User: A phenylalanine presents its ring from one strand of this site, on a Bacillota transporter, or possibly one domain of it. How does a 94-residue minibinder engage it?

The target sequence is: MGFIPQQGPTSPPPSYVPQMSPYAVDLGTISGCLDQYTFIWLNNGDSFWFYLTFVGRTSILGYRFFGGRWNPYTVNLREIISFSCY

The starting binder is: MSEKEVIEFMDRVVKEAEELYRKNKGSPNYLALILYLMDKYAPKDIIEVLIEPIRYEDGYIYYTLRVVYNDNGEEKEVYRRYKMKLLSEDDLNQ

The two are predicted to dock like this:
């Protein structure tokens, strides 16, 4: 007997780290990364692969890759300085 | 808004999100329903919503809902911990 888990993608993220764009990024366009691997840079210096599943008014929902797996995670939109998706 | 009013709103959103989650057989994602309902119904004094941490254990999702709100011109934060039993494959095969 199993449960319907809140599962992330079946594959780990790309092994490379993208270069952050030298140009300003419009966060209003982040919904174009829905259902994609999305690399996120935060204003506190953190950066990580994220799998984007929902864009809210103040935060995004998805999965962050750490500990060898995708973990459910939300990110505050005002902390994001840049993103890049495929 | 007072802290009590915010907590009551948070509890209502969580309850409605669970009802929609079960009614729609686990689609869409439960946490997405919480954020959607917050976006749709939050009073203007609700400033930010974040769900962190989130963990799955023994068929439950455990999470903390964090809300920044305005209380008579002062910005405050409240959090509440919740859990919900996830639907199983048996639940979906009825």
């Amino acid at each position: 007997m199993g449960f319907i888990p809140q599962q992330g993608p079946t594959s780990p993220p790309p092994s490379y780290v993208p270069q952050m764009s030298p140009y300003a990024v419009d966060l209003g366009t982040i919904s174009g990364c829905l259902d994609q691997y999305t690399f996120i840079w935060l204003n506190n210096g953190d950066s990580f692969w994220f799998y984007l599943t929902f864009v809210g008014r103040t935060s995004i929902l998805g999965y962050r890759f750490f500990g060898g797996r995708w973990n459910p995670y939300t990110v505050n939109l005002r902390e994001i300085i840049s993103f890049s998706c495929y | 808004m007072s802290e009590k009013e915010v907590i009551e709103f948070m509890d209502r959103v969580v309850k409605e999100a669970e009802e929609l989650y079960r009614k729609n057989k686990g689609s869409p994602n439960y946490l997405a329903l919480i954020l959607y309902l917050m976006d749709k119904y939050a009073p203007k004094d609700i400033i930010e919503v974040l769900i962190e941490p989130i963990r799955y254990e023994d068929g439950y999702i455990y999470y903390t809902l964090r809300v920044v709100y305005n209380d008579n011109g002062e910005e405050k934060e409240v959090y509440r911990r919740y859990k919900m039993k996830l639907l199983s494959e048996d639940d979906l095969n009825q």

Reply: All structures and binding outcomes here are computed, not measured. The ring is target F54, and the binder's second helix rests against it. The binder's first strand runs along target T58, S59 and P72 to N76, while its tail meets the target's N-terminal loop. Each variant is compared with the parent sequence, the best design so far, and only improvements are carried forward.

User: Are I54L and L86F together likely to harm binding?

Reply: Yes, likely very harmful. In the parent, binder I54 packs against target P72 and Y73, and binder L86 grazes target F3, I4 and P5. Leucine may fit the strand less well, or phenylalanine may crowd the loop, but the variant has no reliable pose to distinguish these possibilities.

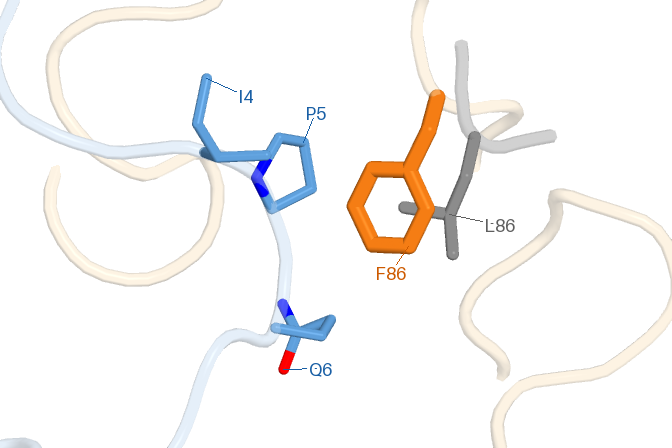
L86F near target I4, P5 and Q6, with the old side chain gray, the new one orange and target residues blue. Dashes in these pictures mark polar contacts in a single prediction; the discussion ignores those that don't recur across predictions.

User: Do V49Q and E89I make the association less stable?

Reply: Yes, it is predicted to become much less stable. Binder V49 makes backbone hydrogen bonds to target T58 and S59, and binder E89 makes one to target G2. The variant cannot be placed confidently. Losing a strand-favoring valine could unsettle the pairing, though either substitution may be responsible.

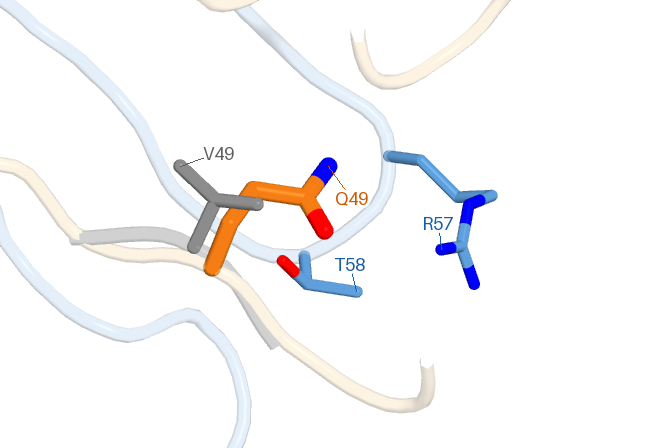
V49Q beside target R57 and T58.

User: Are I51Q and Y56T deleterious to binding?

Reply: Yes, strongly so in the prediction. Binder I51 hydrogen-bonds through its backbone to target T74, and binder Y56 lies against target Q6 and P72. No dependable pose emerges. Both substitutions remove nonpolar surface from the strand, a plausible but unconfirmed cause.

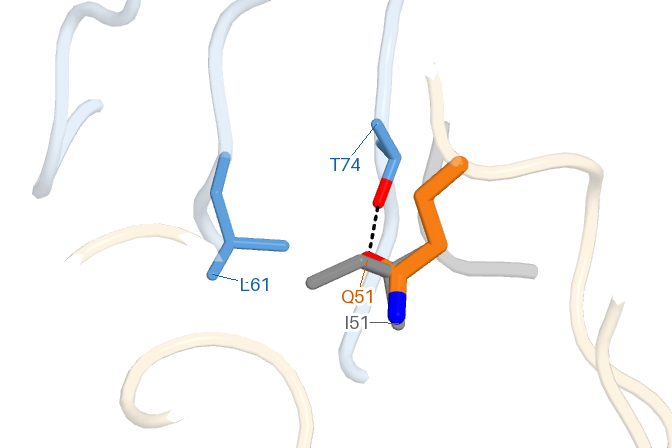
I51Q with target L61 and T74.

User: Is L92F likely to be harmful?

Reply: No, likely neutral, so the parent stays. Binder L92 packs on target I4, whereas F92 packs on target F3. The tail appears to trade one hydrophobic partner for another.

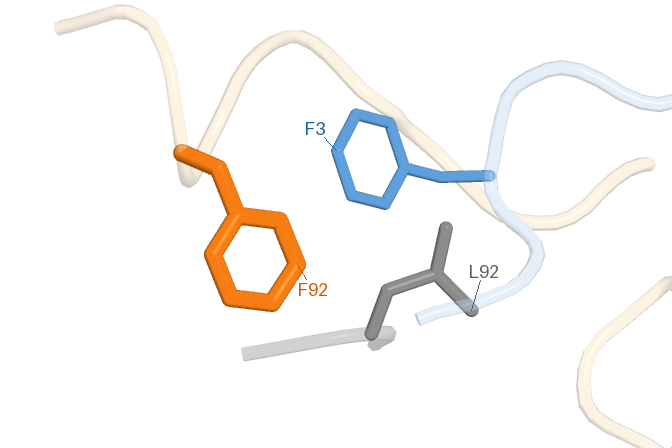
L92F near target F3, with the old binder laid onto the new pose.

User: Does A32V destabilize the association?

Reply: Yes, the modelled association becomes less stable. Binder A32 sits against target F54, and with valine the pose becomes uncertain. There may be room for little more than a methyl group here, and valine is also a poorer helix former.

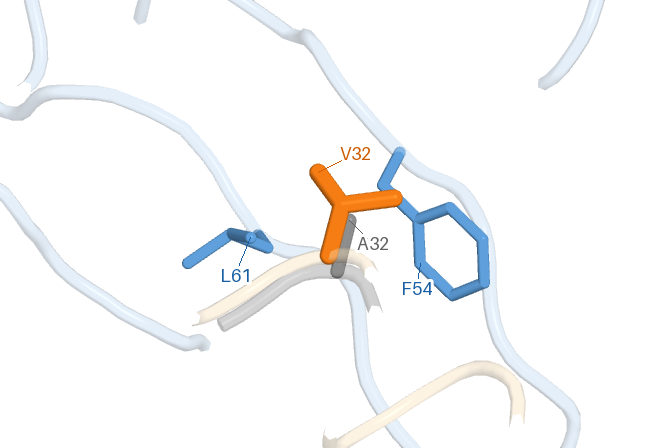
A32V next to target F54 and L61.

User: Is Y36L deleterious?

Reply: No, it is predicted to be neutral, and it is not kept. Binder Y36 packs on target F54, which L36 only brushes. Close aromatic contact from this position therefore seems dispensable.

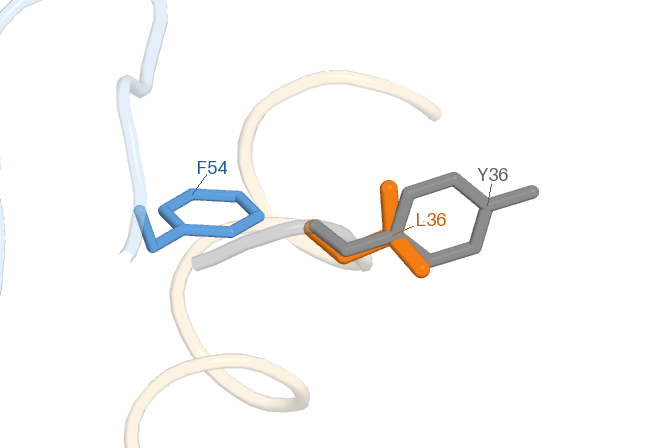
Y36L beside target F54.

User: Is E52A likely to hurt binding?

Reply: Yes, likely harmful. Binder E52 makes only glancing contact with target Y73, yet the alanine variant has no trustworthy pose. The contacts do not explain this result.

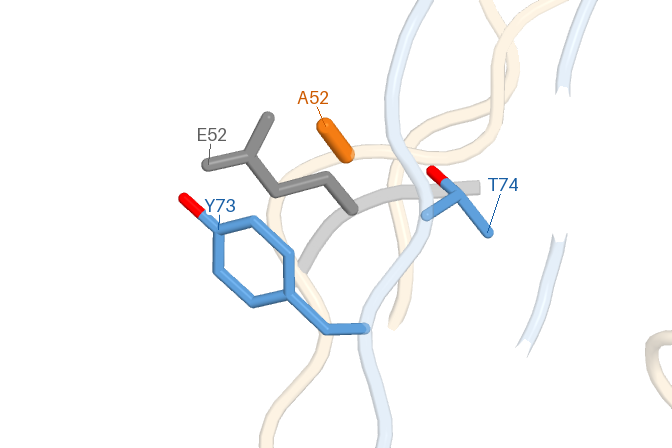
E52A near target Y73 and T74.

User: Do A32M and L92W make the complex less stable?

Reply: Yes, its computed stability falls. In the parent, binder A32 meets target F54 and binder L92 meets target I4, but the variant's placement is unresolved. Crowding at position 32 would agree with A32V, although the bulky tryptophan may contribute too.

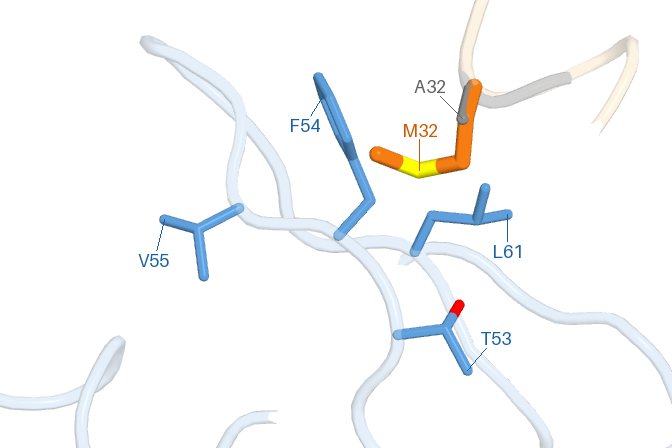
A32M among target T53, F54, V55 and L61, with the variant laid onto the earlier design's pose.

User: Are I47V and K85Q deleterious?

Reply: No, the pair is predicted to be neutral and is left behind. Binder I47 skims target R57 and T58, and V47 skims only T58. Binder K85 packs on target F3, while Q85 hardly reaches it. These contacts seem peripheral.

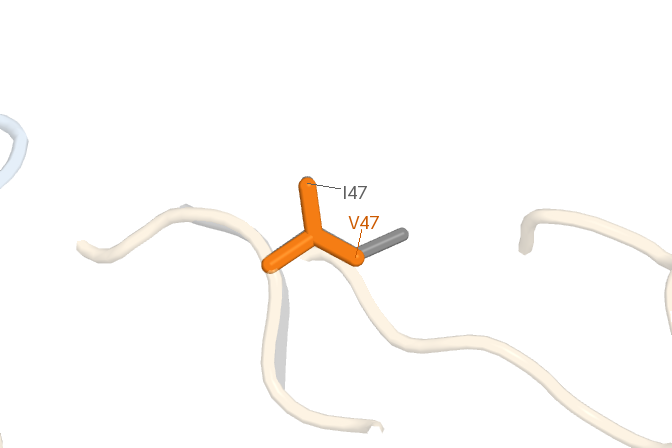
I47V, with no target residue close enough to be drawn.

User: Is E48V likely to harm binding?

Reply: No, likely beneficial, and this variant becomes the parent sequence. Binder E48 hydrogen-bonds to target N76 and both packs and forms a salt bridge with target R78. V48 simply packs against the two, and binder I54 loses its contact with target Y73. Valine's preference for strands may outweigh the lost polar bonds, since exposed ones compete with water and often contribute little.

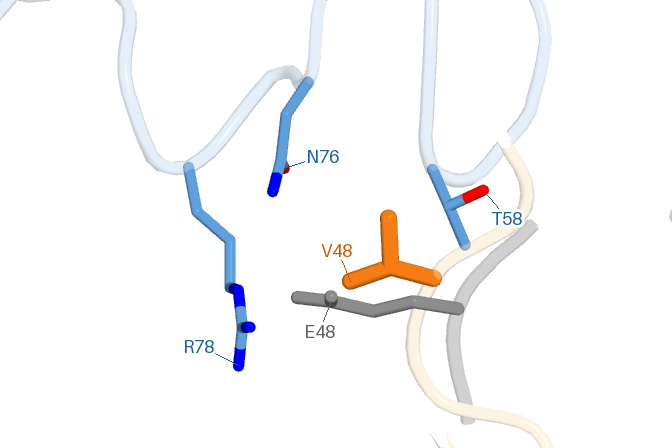
E48V with target T58, N76 and R78.

User: Does V48Y make the association less stable?

Reply: Yes, it is expected to become less stable, so valine stays. Binder Y48 packs on target T58 and N76, giving up valine's contact with R78, while binder I54 regains target Y73. Tyrosine also suits strands, so the position seems to prefer a compact side chain as well.

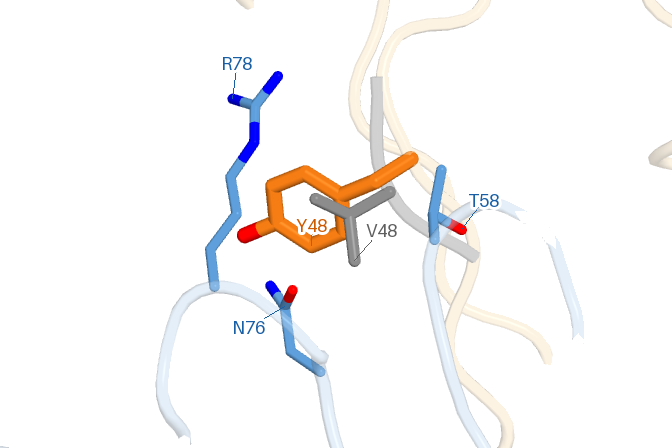
V48Y with target T58, N76 and R78.

User: Are N29D and V68E deleterious?

Reply: No, they are predicted to be advantageous, and both join V48 in the parent. Binder N29, by now only grazing target L61, becomes an aspartate that packs on target Q6. Binder V68 has no steady target contact, but E68 forms a salt bridge with target R78 from the second strand.

Elsewhere, binder I54, K85 and L86 gain packing on target Y73, F3 and P5 respectively, while binder V48 loses target N76. Giving R78 an acidic partner again is an attractive explanation, but neither substitution is tested alone.

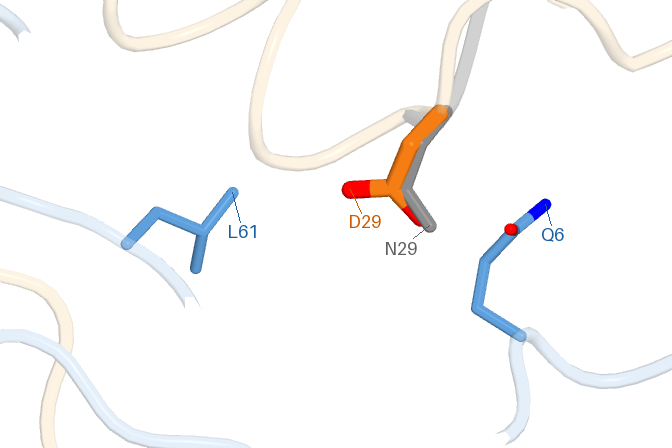
N29D near target Q6 and L61.

User: Are E8A and S88T likely to be harmful?

Reply: No, likely neutral, and neither is retained. Binder position 8 has no lasting target contact with either side chain. Binder T88 packs on target F3 just as serine does, and binder K85 loses its contact with that ring at no apparent cost.

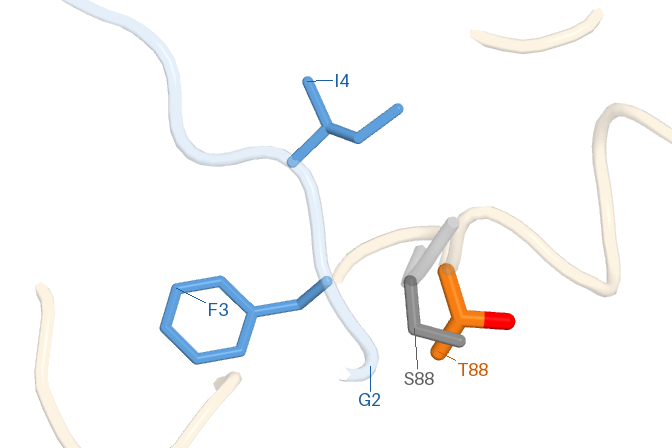
E8A's companion substitution, S88T, beside target G2, F3 and I4.

User: Does S88T alone destabilize the association?

Reply: No, predicted stability is about the same, leaving the parent unchanged. Either side chain packs on target F3, and binder Y56 picks up contact with target Q6. The extra methyl group seems to be accommodated without adding much.

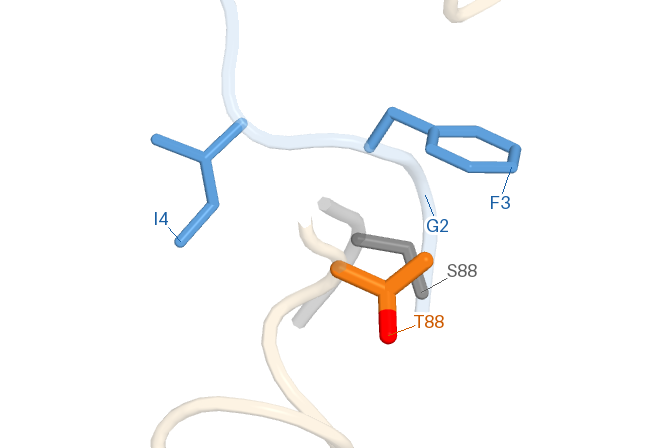
S88T alone, beside target G2, F3 and I4.

User: Are I51S and D58F deleterious?

Reply: Yes, severely, according to the prediction. Binder I51 packs on target T74 and hydrogen-bonds to it through the backbone, and S51 does neither. Binder position 58 makes no steady target contact before or after.

The strand appears to shift. Binder V49 loses its backbone bonds to target T58 and S59, and binder L50 leaves target N76. Instead, binder I47 and V48 engage target T58, and binder E52 packs on target Y73. This suggests that isoleucine helps hold the strand in place, though D58F could also affect the fold.

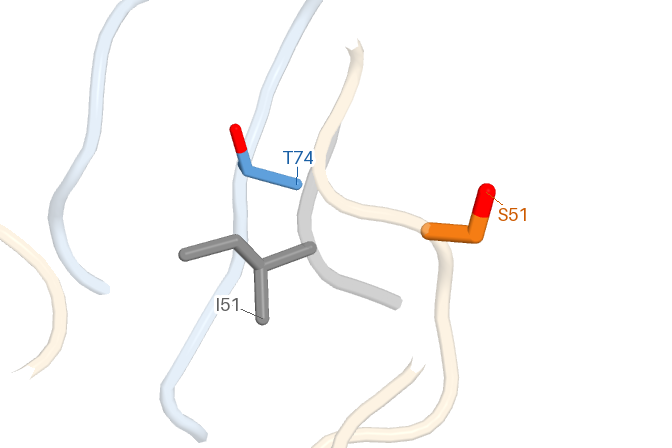
I51S next to target T74.

User: Are L35V and E89P likely to harm binding?

Reply: Yes, likely very harmful. Binder V35 still packs on target F54, as leucine does. Binder P89, however, loses the glutamate's packing on target M1 and I4 and its backbone bond to G2. Binder I54, K85 and L86 also lose target Y73, F3 and P5 respectively. Proline, with its constrained backbone and no amide hydrogen, may dislodge the tail, but a cost from valine in the helix cannot be excluded.

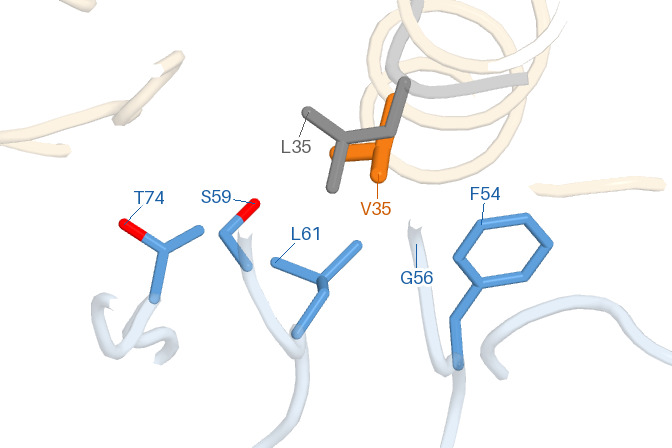
L35V among target F54, G56, S59, L61 and T74.

User: Does L50V make the association less stable?

Reply: Yes, far less stable in the model. Binder L50 packs on target V75 and N76, whereas V50 reaches only N76. Binder E52 gains contact with target Y73, and binder E89 loses target M1. Leucine's longer reach toward V75 probably matters more here than valine's strand preference.

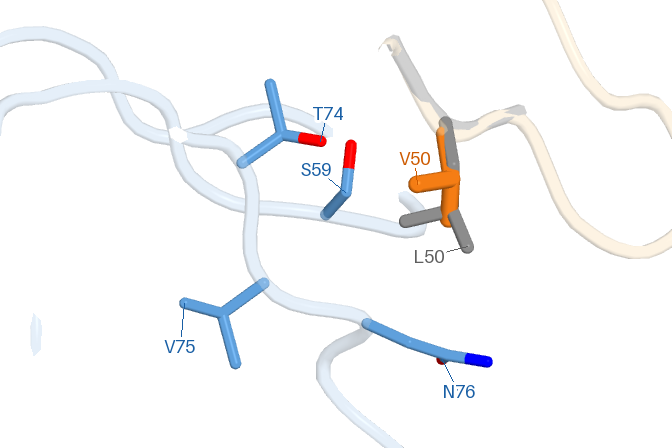
L50V with target S59, T74, V75 and N76.

User: Which design comes out best overall?

Reply: The one carrying N29D, E48V and V68E. It is predicted to bind far better than the starting design, with a confidently modelled interface.

Its sequence is: MSEKEVIEFMDRVVKEAEELYRKNKGSPDYLALILYLMDKYAPKDIIVVLIEPIRYEDGYIYYTLRVEYNDNGEEKEVYRRYKMKLLSEDDLNQ

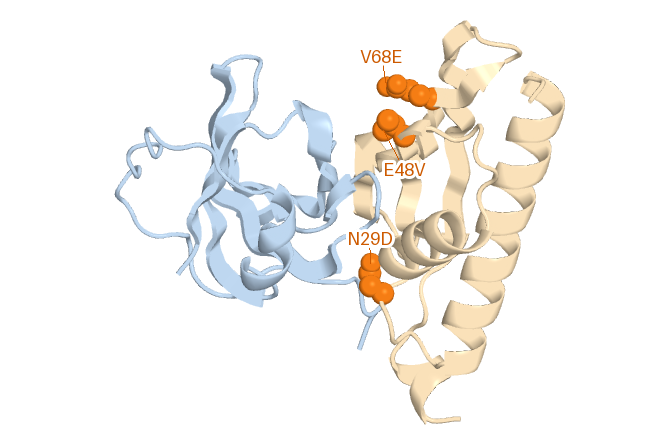
The whole final complex, with the target pale blue, the binder pale orange and side chains that differ from the start as orange spheres.

User: What does this target want from a binder?

Reply: The predictions favor a strand held against the target by backbone bonds from binder V49 and I51, with hydrophobic side chains along it. Leucine at 50 reaches target V75, I51 covers target T74, and I54 and Y56 meet target P72. At binder position 48, compact valine does better than glutamate or tyrosine. Target R78 finds its acidic partner in binder E68, a substitution favored together with D29.

Around target F54, the predictions favor a small residue at binder position 32, flanked by L35 and Y36, with leucine tolerated at 36. Nearby, binder L31 covers target L61, and binder D39 hydrogen-bonds to the backbone of target R57. The tail holds the target's N-terminal loop through backbone bonds from binder L87 and E89, and accepts modest changes at 85, 88 and 92.

The predictions disfavor enlarging binder A32, shortening L50, replacing E52 with alanine and putting tyrosine at 48. Polar residues at 49 or 51, and isoleucine or proline at 89, also look risky, though that evidence comes only from paired substitutions.